# Side-chain variation at the interface of a nanobody with sigma-70 region 4

Target, region 4 of sigma-70 from Thomasclavelia: MDYNERVQYLKSYRDKLDQLTYVDGQIMGIKAISYGPALGTRQSIEQLYAKKEAIFNEMEKIEHTIDTLKNIQERLVLKYAYIHLMQYDEIAKKMGFSERNVYRYRRNAINNLEI

Starting binder, a nanobody (VHH): QVQLQESGGGLVQPGSSLRLSCAASGFTLSVFADHWVRQAPGKGPEWVSIIIGELGDTNYATSVKGRFSISRDNPSKTLYLQMNSLRPEDSAVYYCARNLAKLGGPSPDLGKYQYRGQGTQVTVSS

The two are predicted to dock like this:
Amino acid sequence: MDYNERVQYLKSYRDKLDQLTYVDGQIMGIKAISYGPALGTRQSIEQLYAKKEAIFNEMEKIEHTIDTLKNIQERLVLKYAYIHLMQYDEIAKKMGFSERNVYRYRRNAINNLEI
Amino acid sequence: QVQLQESGGGLVQPGSSLRLSCAASGFTLSVFADHWVRQAPGKGPEWVSIIIGELGDTNYATSVKGRFSISRDNPSKTLYLQMNSLRPEDSAVYYCARNLAKLGGPSPDLGKYQYRGQGTQVTVSS
């Protein structure tokens, strides 16, 4: 997997979090409106829970890939940037680094990922 | 599938300390917020404490602030509630609960959490 493919893999976490948010909203909407099996609501909820579990599975795999990095600064930079979606100036402040160092750790982390 | 299991409850005297554990199995995500919620007999449920994943941010209900401490050991997937200076009004069934931090904050309503355990009884009595 090349560098850009690794970046897209990490960015996909955000897409899965958005999908999860949408699925949970659908579940909450069904529960708030539906009082029975009308319109196939029970089957729809089961399908939504199955989709939710699949999304969790994919998100956990991405987090595990980051957690296999041996260098703690590399792990933290990727988690802050791609899991918690922090801005790089916020990451720099949190870690006590310059932004230049945050970008250096990010680049090294992406190159060291074992996907 | 995430499963949560509380342990460490019991009968203790006022002023005692007790440590609750919550073992998690299945999926774990760093975007999860973990909570303790308690339910006393004849009273409404009460949110107790929160810890958020890798960020480690914690908060507490005013009724327990300064006496209780929430922590998490990420390698063992275990959530803790250290309860010091216990009072009779702390007697309750304690539940660990988990939600995605972006979807909601602290709530006494266990139905707001995607995952919850079965509870552990804490009784503080003379």

The site was largely helical. In the starting model, the binder's first complementarity-determining loop, CDR1, lay against target residues including Phe56, Met59, Glu60, Glu63 and Ile83. CDR2 met target Lys79, Tyr80 and His84, while CDR3 reached target Leu17, Leu20, Thr21 and Phe56. Residues are numbered sequentially along each chain, not by an antibody scheme.

All structures and binding effects described here were computed, not measured. Each step mutated the best design so far, termed the parent, and was compared with it.

## 1. p.Phe32Gly

The p.Phe32Gly mutation was predicted to disfavor complex formation and was not retained. Binder Phe32, in CDR1, had rested against target Phe56, whereas the glycine variant could not be placed with confidence. Removing the ring probably cost both aromatic packing and loop rigidity.

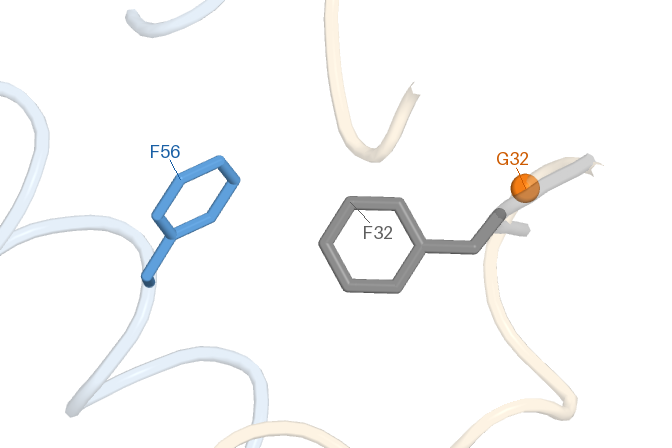
The p.Phe32Gly variant laid onto the parent's pose, with the old side chain in gray, the new residue in orange and target Phe56 in blue. Only one of the repeated predictions is pictured each time, with dashes for its possible hydrogen bonds; the discussion ignores those that don't recur across predictions.

## 2. p.Val31Ile/p.Ala101Tyr

In this binder, p.Val31Ile/p.Ala101Tyr greatly boosted predicted binding, and the variant became the parent. In CDR1, Ile31 kept the contact that valine had made with target Ile83. In CDR3, where Ala101 had lacked a stable partner, Tyr101 packed against target His84 and hydrogen-bonded to it. Hydrogen bonds also appeared from binder Lys102 to the target His84 backbone and from binder Gln114 to target Asp24. Because the mutations came together, the gain could not be apportioned between them.

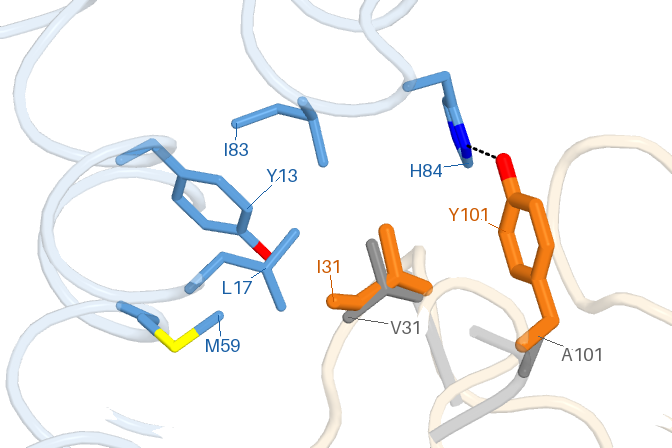
The p.Val31Ile/p.Ala101Tyr pair with target Tyr13, Leu17, Met59, Ile83 and His84.

## 3. p.Glu54Phe

In modelled binding, p.Glu54Phe made the binder superior to the parent, and it was carried forward. Glu54, in CDR2, had formed a salt bridge with target Lys79. Phenylalanine gave that up but still lay against the lysine, and also reached target Leu76, Tyr80 and His84. Binder Ser30 and Ile31 gained contacts with the same histidine. Covering this largely nonpolar patch was apparently worth more than the charge pair.

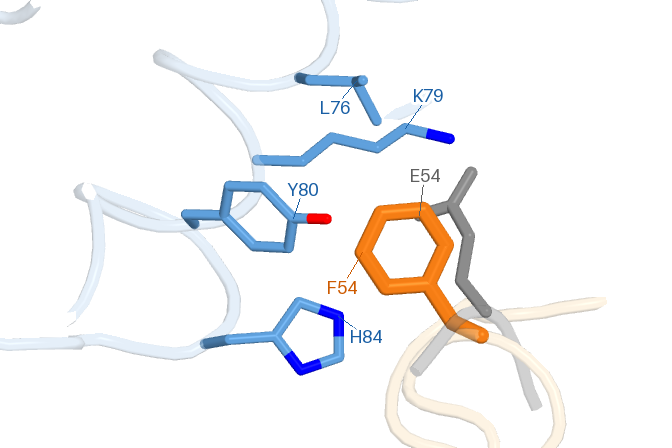
The p.Glu54Phe mutation beside target Leu76, Lys79, Tyr80 and His84.

## 4. p.Leu29Trp

Introducing p.Leu29Trp brought a steep decline in predicted binding, so the parent stood. Leu29 of CDR1 had nestled among target Phe56, Met59, Glu60 and Glu63, but with tryptophan no reliable binding geometry emerged. The indole was probably too large for a space that accommodated leucine.

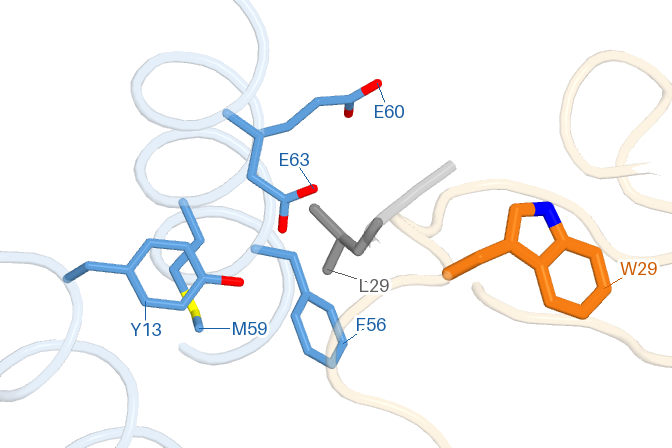
The p.Leu29Trp mutation among target Tyr13, Phe56, Met59, Glu60 and Glu63.

## 5. p.Tyr101Ile

By computation, p.Tyr101Ile strongly disfavored complex formation, and it was rejected. Binder Tyr101 had offered target His84 both a ring and a hydrogen bond, whereas isoleucine only grazed it. The adjacent binder Lys102 also lost its hold on that histidine. Hydrophobicity alone thus seemed insufficient here without the reach and hydroxyl group of tyrosine.

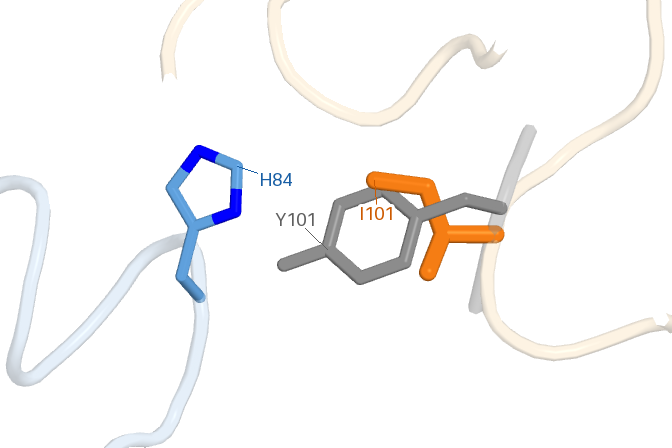
The p.Tyr101Ile mutation next to target His84.

## 6. p.Phe27Pro

In this background, p.Phe27Pro sharply reduced predicted binding and was set aside. Phe27 of CDR1 had leaned on target Phe56 and Glu60, but proline kept only a glancing contact with the glutamate. The loss of packing on target Phe56 may have been compounded by proline's restriction of the loop backbone.

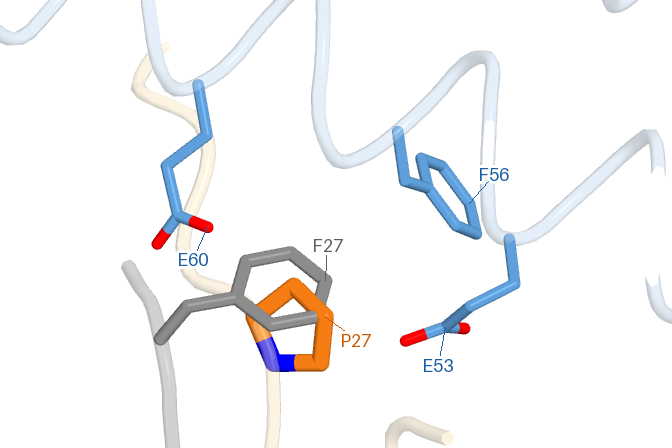
The p.Phe27Pro mutation with target Glu53, Phe56 and Glu60.

## 7. p.Gln114Arg

As a partner for the target, the p.Gln114Arg variant was predicted to be far inferior to the parent, which was kept. In the parent, Gln114 of CDR3 hydrogen-bonded to target Lys52 and touched target Phe56. Arginine instead lay against target Tyr49 and brought a positive charge close to the lysine. Exchanging a hydrogen bond for repulsion was a plausible cause.

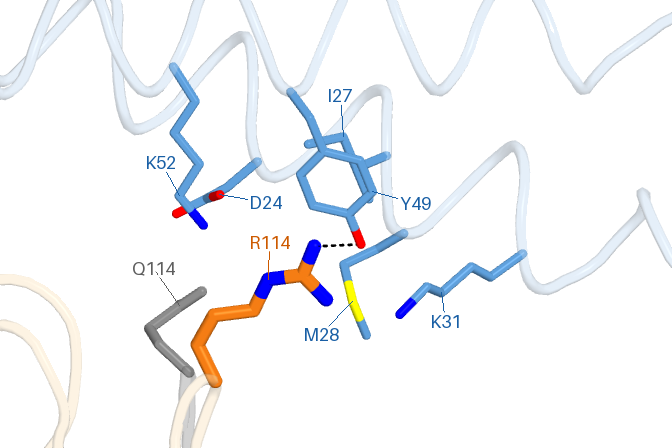
The p.Gln114Arg mutation, with the parent laid onto the new pose, near target Asp24, Lys31, Tyr49 and Lys52.

## 8. p.Tyr101Ala/p.Lys102Ser

With p.Tyr101Ala/p.Lys102Ser came a large decline in computed binding, and neither mutation was kept. Both CDR3 residues had packed against and hydrogen-bonded to target His84, and binder Lys102 had also touched target Leu17. The variant had no dependable pose. Its short side chains presumably could not span these distances, although the separate cost of losing the lysine remained unknown.

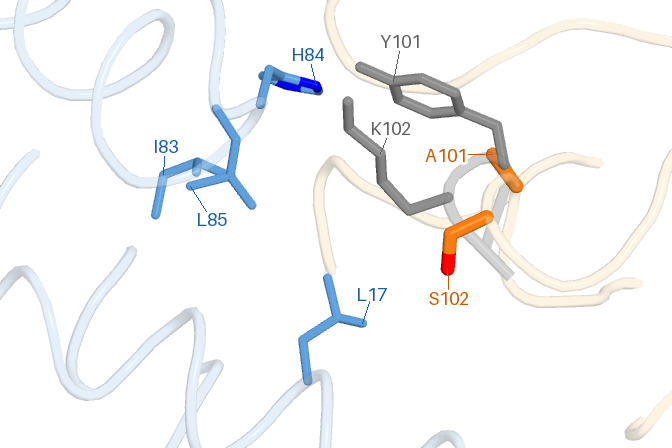
The p.Tyr101Ala/p.Lys102Ser pair with target Leu17, Ile83, His84 and Leu85.

## 9. p.Leu103Arg

The p.Leu103Arg mutation was predicted to weigh heavily against complex formation and was discarded. Leu103 of CDR3 had contacted target Leu17 and Leu20. Arginine lay along target Leu17 and Thr21 and formed a salt bridge with target Asp18, but binder Ser30 and Tyr101 lost their hydrogen bonds to target His84. The new charge pair apparently could not offset poorer nonpolar packing and this wider disturbance.

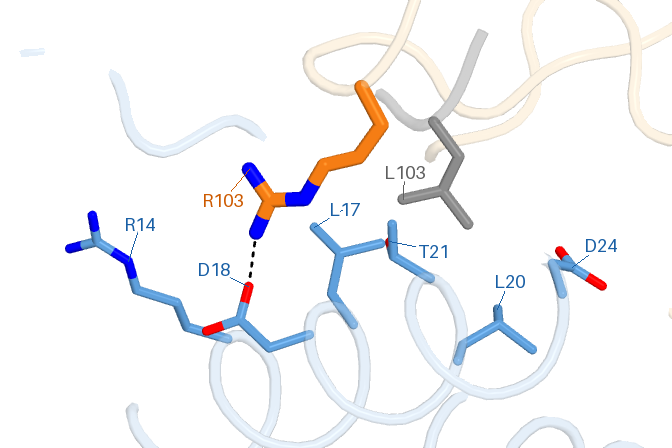
The p.Leu103Arg mutation beside target Leu17, Asp18, Leu20 and Thr21.

## 10. p.Ile31Asn

In this binder, p.Ile31Asn greatly reduced modelled binding, leaving the parent in place. Binder Ile31 had packed among target Tyr13, Ile83 and His84, whereas asparagine merely brushed these and target Leu17. An amide, though similar in size, is costly to remove from water and was probably ill suited to this mostly nonpolar recess.

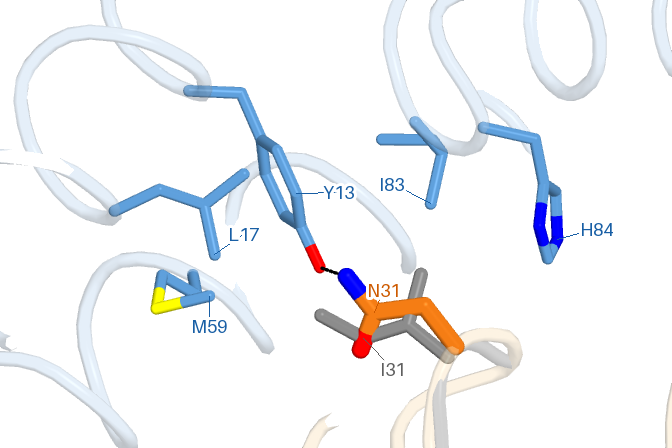
The p.Ile31Asn mutation among target Tyr13, Leu17, Met59, Ile83 and His84.

## 11. p.Gln114Asp

In predicted affinity, p.Gln114Asp placed the binder above the parent, and the variant took over that role. The hydrogen bond to target Lys52 became a salt bridge. Binder position 114 no longer touched target Phe56, but binder Tyr115 now did, and also hydrogen-bonded to target Glu53. Attraction to the lysine seemed to outweigh the nearby like charge of target Asp24, consistent with the opposite result for arginine.

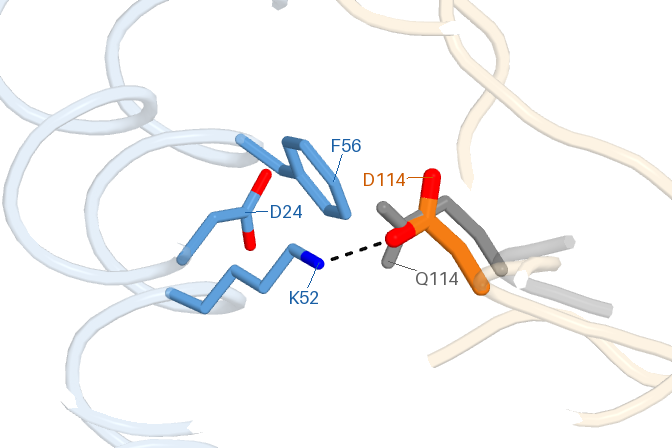
The p.Gln114Asp mutation with target Asp24, Lys52 and Phe56.

## 12. p.Phe27Lys

Introducing p.Phe27Lys produced no clear shift in predicted binding, and phenylalanine was retained. Lysine gave up the contact with target Glu60, but still packed against target Phe56 and added a salt bridge to target Glu53. Its long aliphatic stem and charged tip probably made up for the missing ring in a way that proline could not.

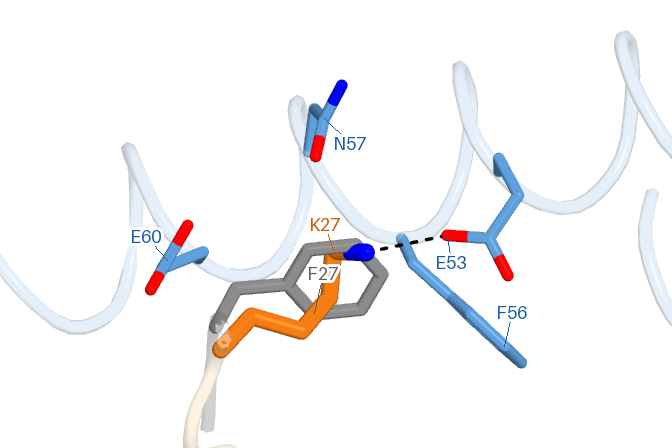
The p.Phe27Lys mutation beside target Glu53, Phe56, Asn57 and Glu60.

## 13. p.Ile31Trp

According to the model, p.Ile31Trp strongly disfavored complex formation, and it was not adopted. Isoleucine had fitted against target Tyr13, Ile83 and His84, but the tryptophan variant found no convincing orientation on the target. This suggested that the recess limited size as well as polarity.

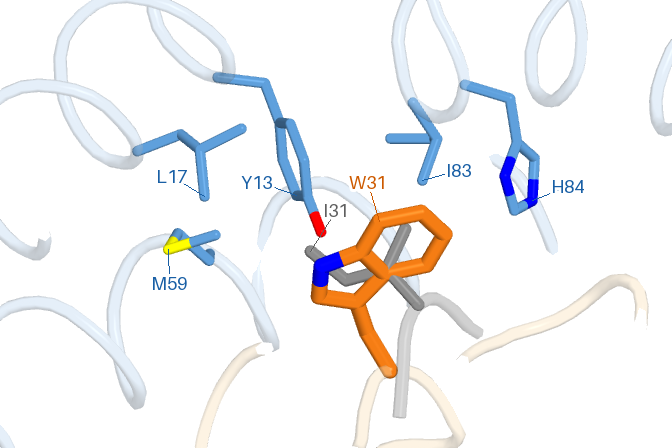
The p.Ile31Trp mutation with target Tyr13, Leu17, Met59, Ile83 and His84.

## 14. p.Ile31Asn/p.Lys102Tyr

In this background, p.Ile31Asn/p.Lys102Tyr severely reduced expected binding, and the parent remained. Binder Ile31 had occupied its recess while binder Lys102 bridged target Leu17 and His84, but the variant could not be positioned reliably. Asparagine had already been damaging alone, so the effect of tyrosine at binder position 102 was unresolved.

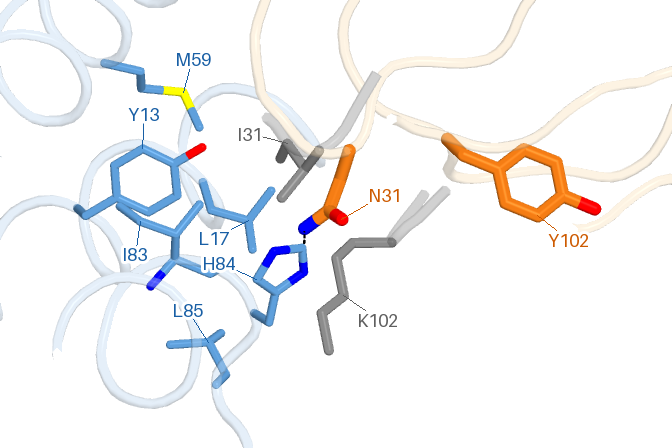
The p.Ile31Asn/p.Lys102Tyr pair with target Tyr13, Leu17, Met59, Ile83, His84 and Leu85.

## 15. p.Ile31Tyr

In computed binding, p.Ile31Tyr left the binder far inferior to the parent and was rejected. The packing of isoleucine against target Tyr13, Ile83 and His84 gave way to an uncertain pose. As with tryptophan, a bulky aromatic ring probably exceeded the available room.

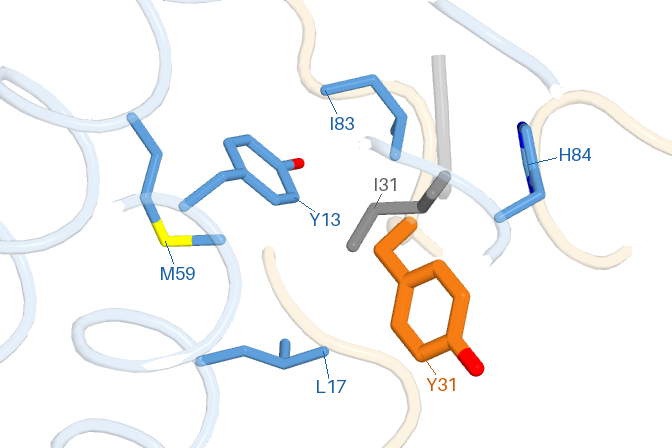
The p.Ile31Tyr mutation among target Tyr13, Leu17, Met59, Ile83 and His84.

## 16. p.Ile31Asn/p.Leu103Tyr

Introducing p.Ile31Asn/p.Leu103Tyr led to a large fall in predicted binding, and the pair was dropped. In the parent, binder Ile31 had filled its recess and binder Leu103 had rested on target Leu20. No trustworthy model of the variant complex was obtained. The asparagine could have accounted for this by itself, so little could be inferred about the tyrosine.

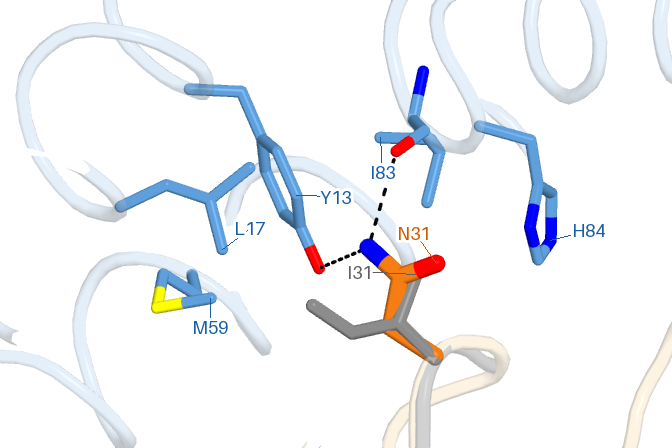
The p.Ile31Asn mutation of this pair with target Tyr13, Leu17, Met59, Ile83 and His84.

## 17. p.Lys112Ser

The p.Lys112Ser mutation was predicted to leave complex formation essentially unaffected, and the parent was kept. Neither lysine nor serine at this CDR3 position made lasting contact with the target, which probably explained the indifference.

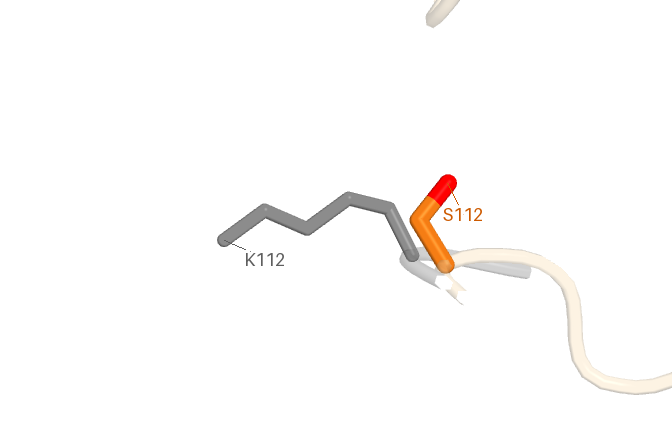
The p.Lys112Ser mutation, with no target residue close enough to be drawn.

## The resulting design and the preferences of the target

The best design was that of step 11, which carried p.Val31Ile/p.Glu54Phe/p.Ala101Tyr/p.Gln114Asp. It was predicted to bind far better than the starting nanobody, and its interface was modelled with confidence.

Final binder: QVQLQESGGGLVQPGSSLRLSCAASGFTLSIFADHWVRQAPGKGPEWVSIIIGFLGDTNYATSVKGRFSISRDNPSKTLYLQMNSLRPEDSAVYYCARNLYKLGGPSPDLGKYDYRGQGTQVTVSS

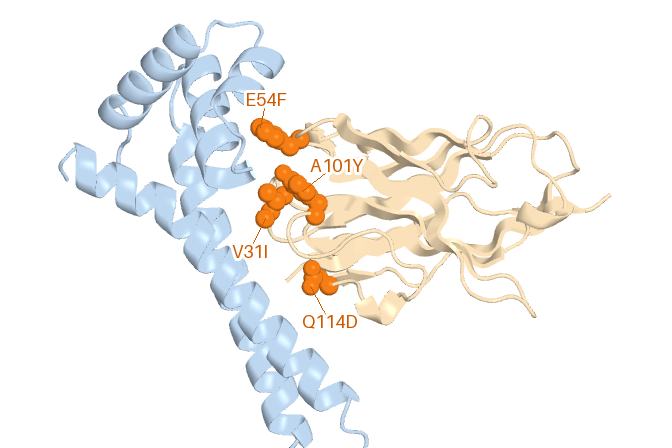
The whole final complex, with the target in pale blue, the binder in pale orange and the side chains that differ from the start as orange spheres.

The predictions favored a binder organized around target His84 and Phe56. Near the histidine, they preferred isoleucine at binder position 31, phenylalanine over glutamate at 54, and a tyrosine able to both pack and hydrogen-bond at 101, with binder Ser30 and Lys102 supplying further hydrogen bonds. Near target Phe56, they favored leucine at binder position 29, phenylalanine over glycine at 32, and a side chain long enough to pack at 27, whether phenylalanine or lysine. Leucine at binder position 103 suited target Leu20, and an acidic residue at binder position 114 complemented target Lys52.

The same predictions argued against large aromatics at binder positions 29 and 31, a polar amide at 31, proline at 27, a shorter aliphatic residue at 101, and arginine at 103 or 114. A salt bridge was not a benefit in itself: it accompanied a predicted gain at binder position 114, whereas nonpolar packing was preferred at 54 and 103.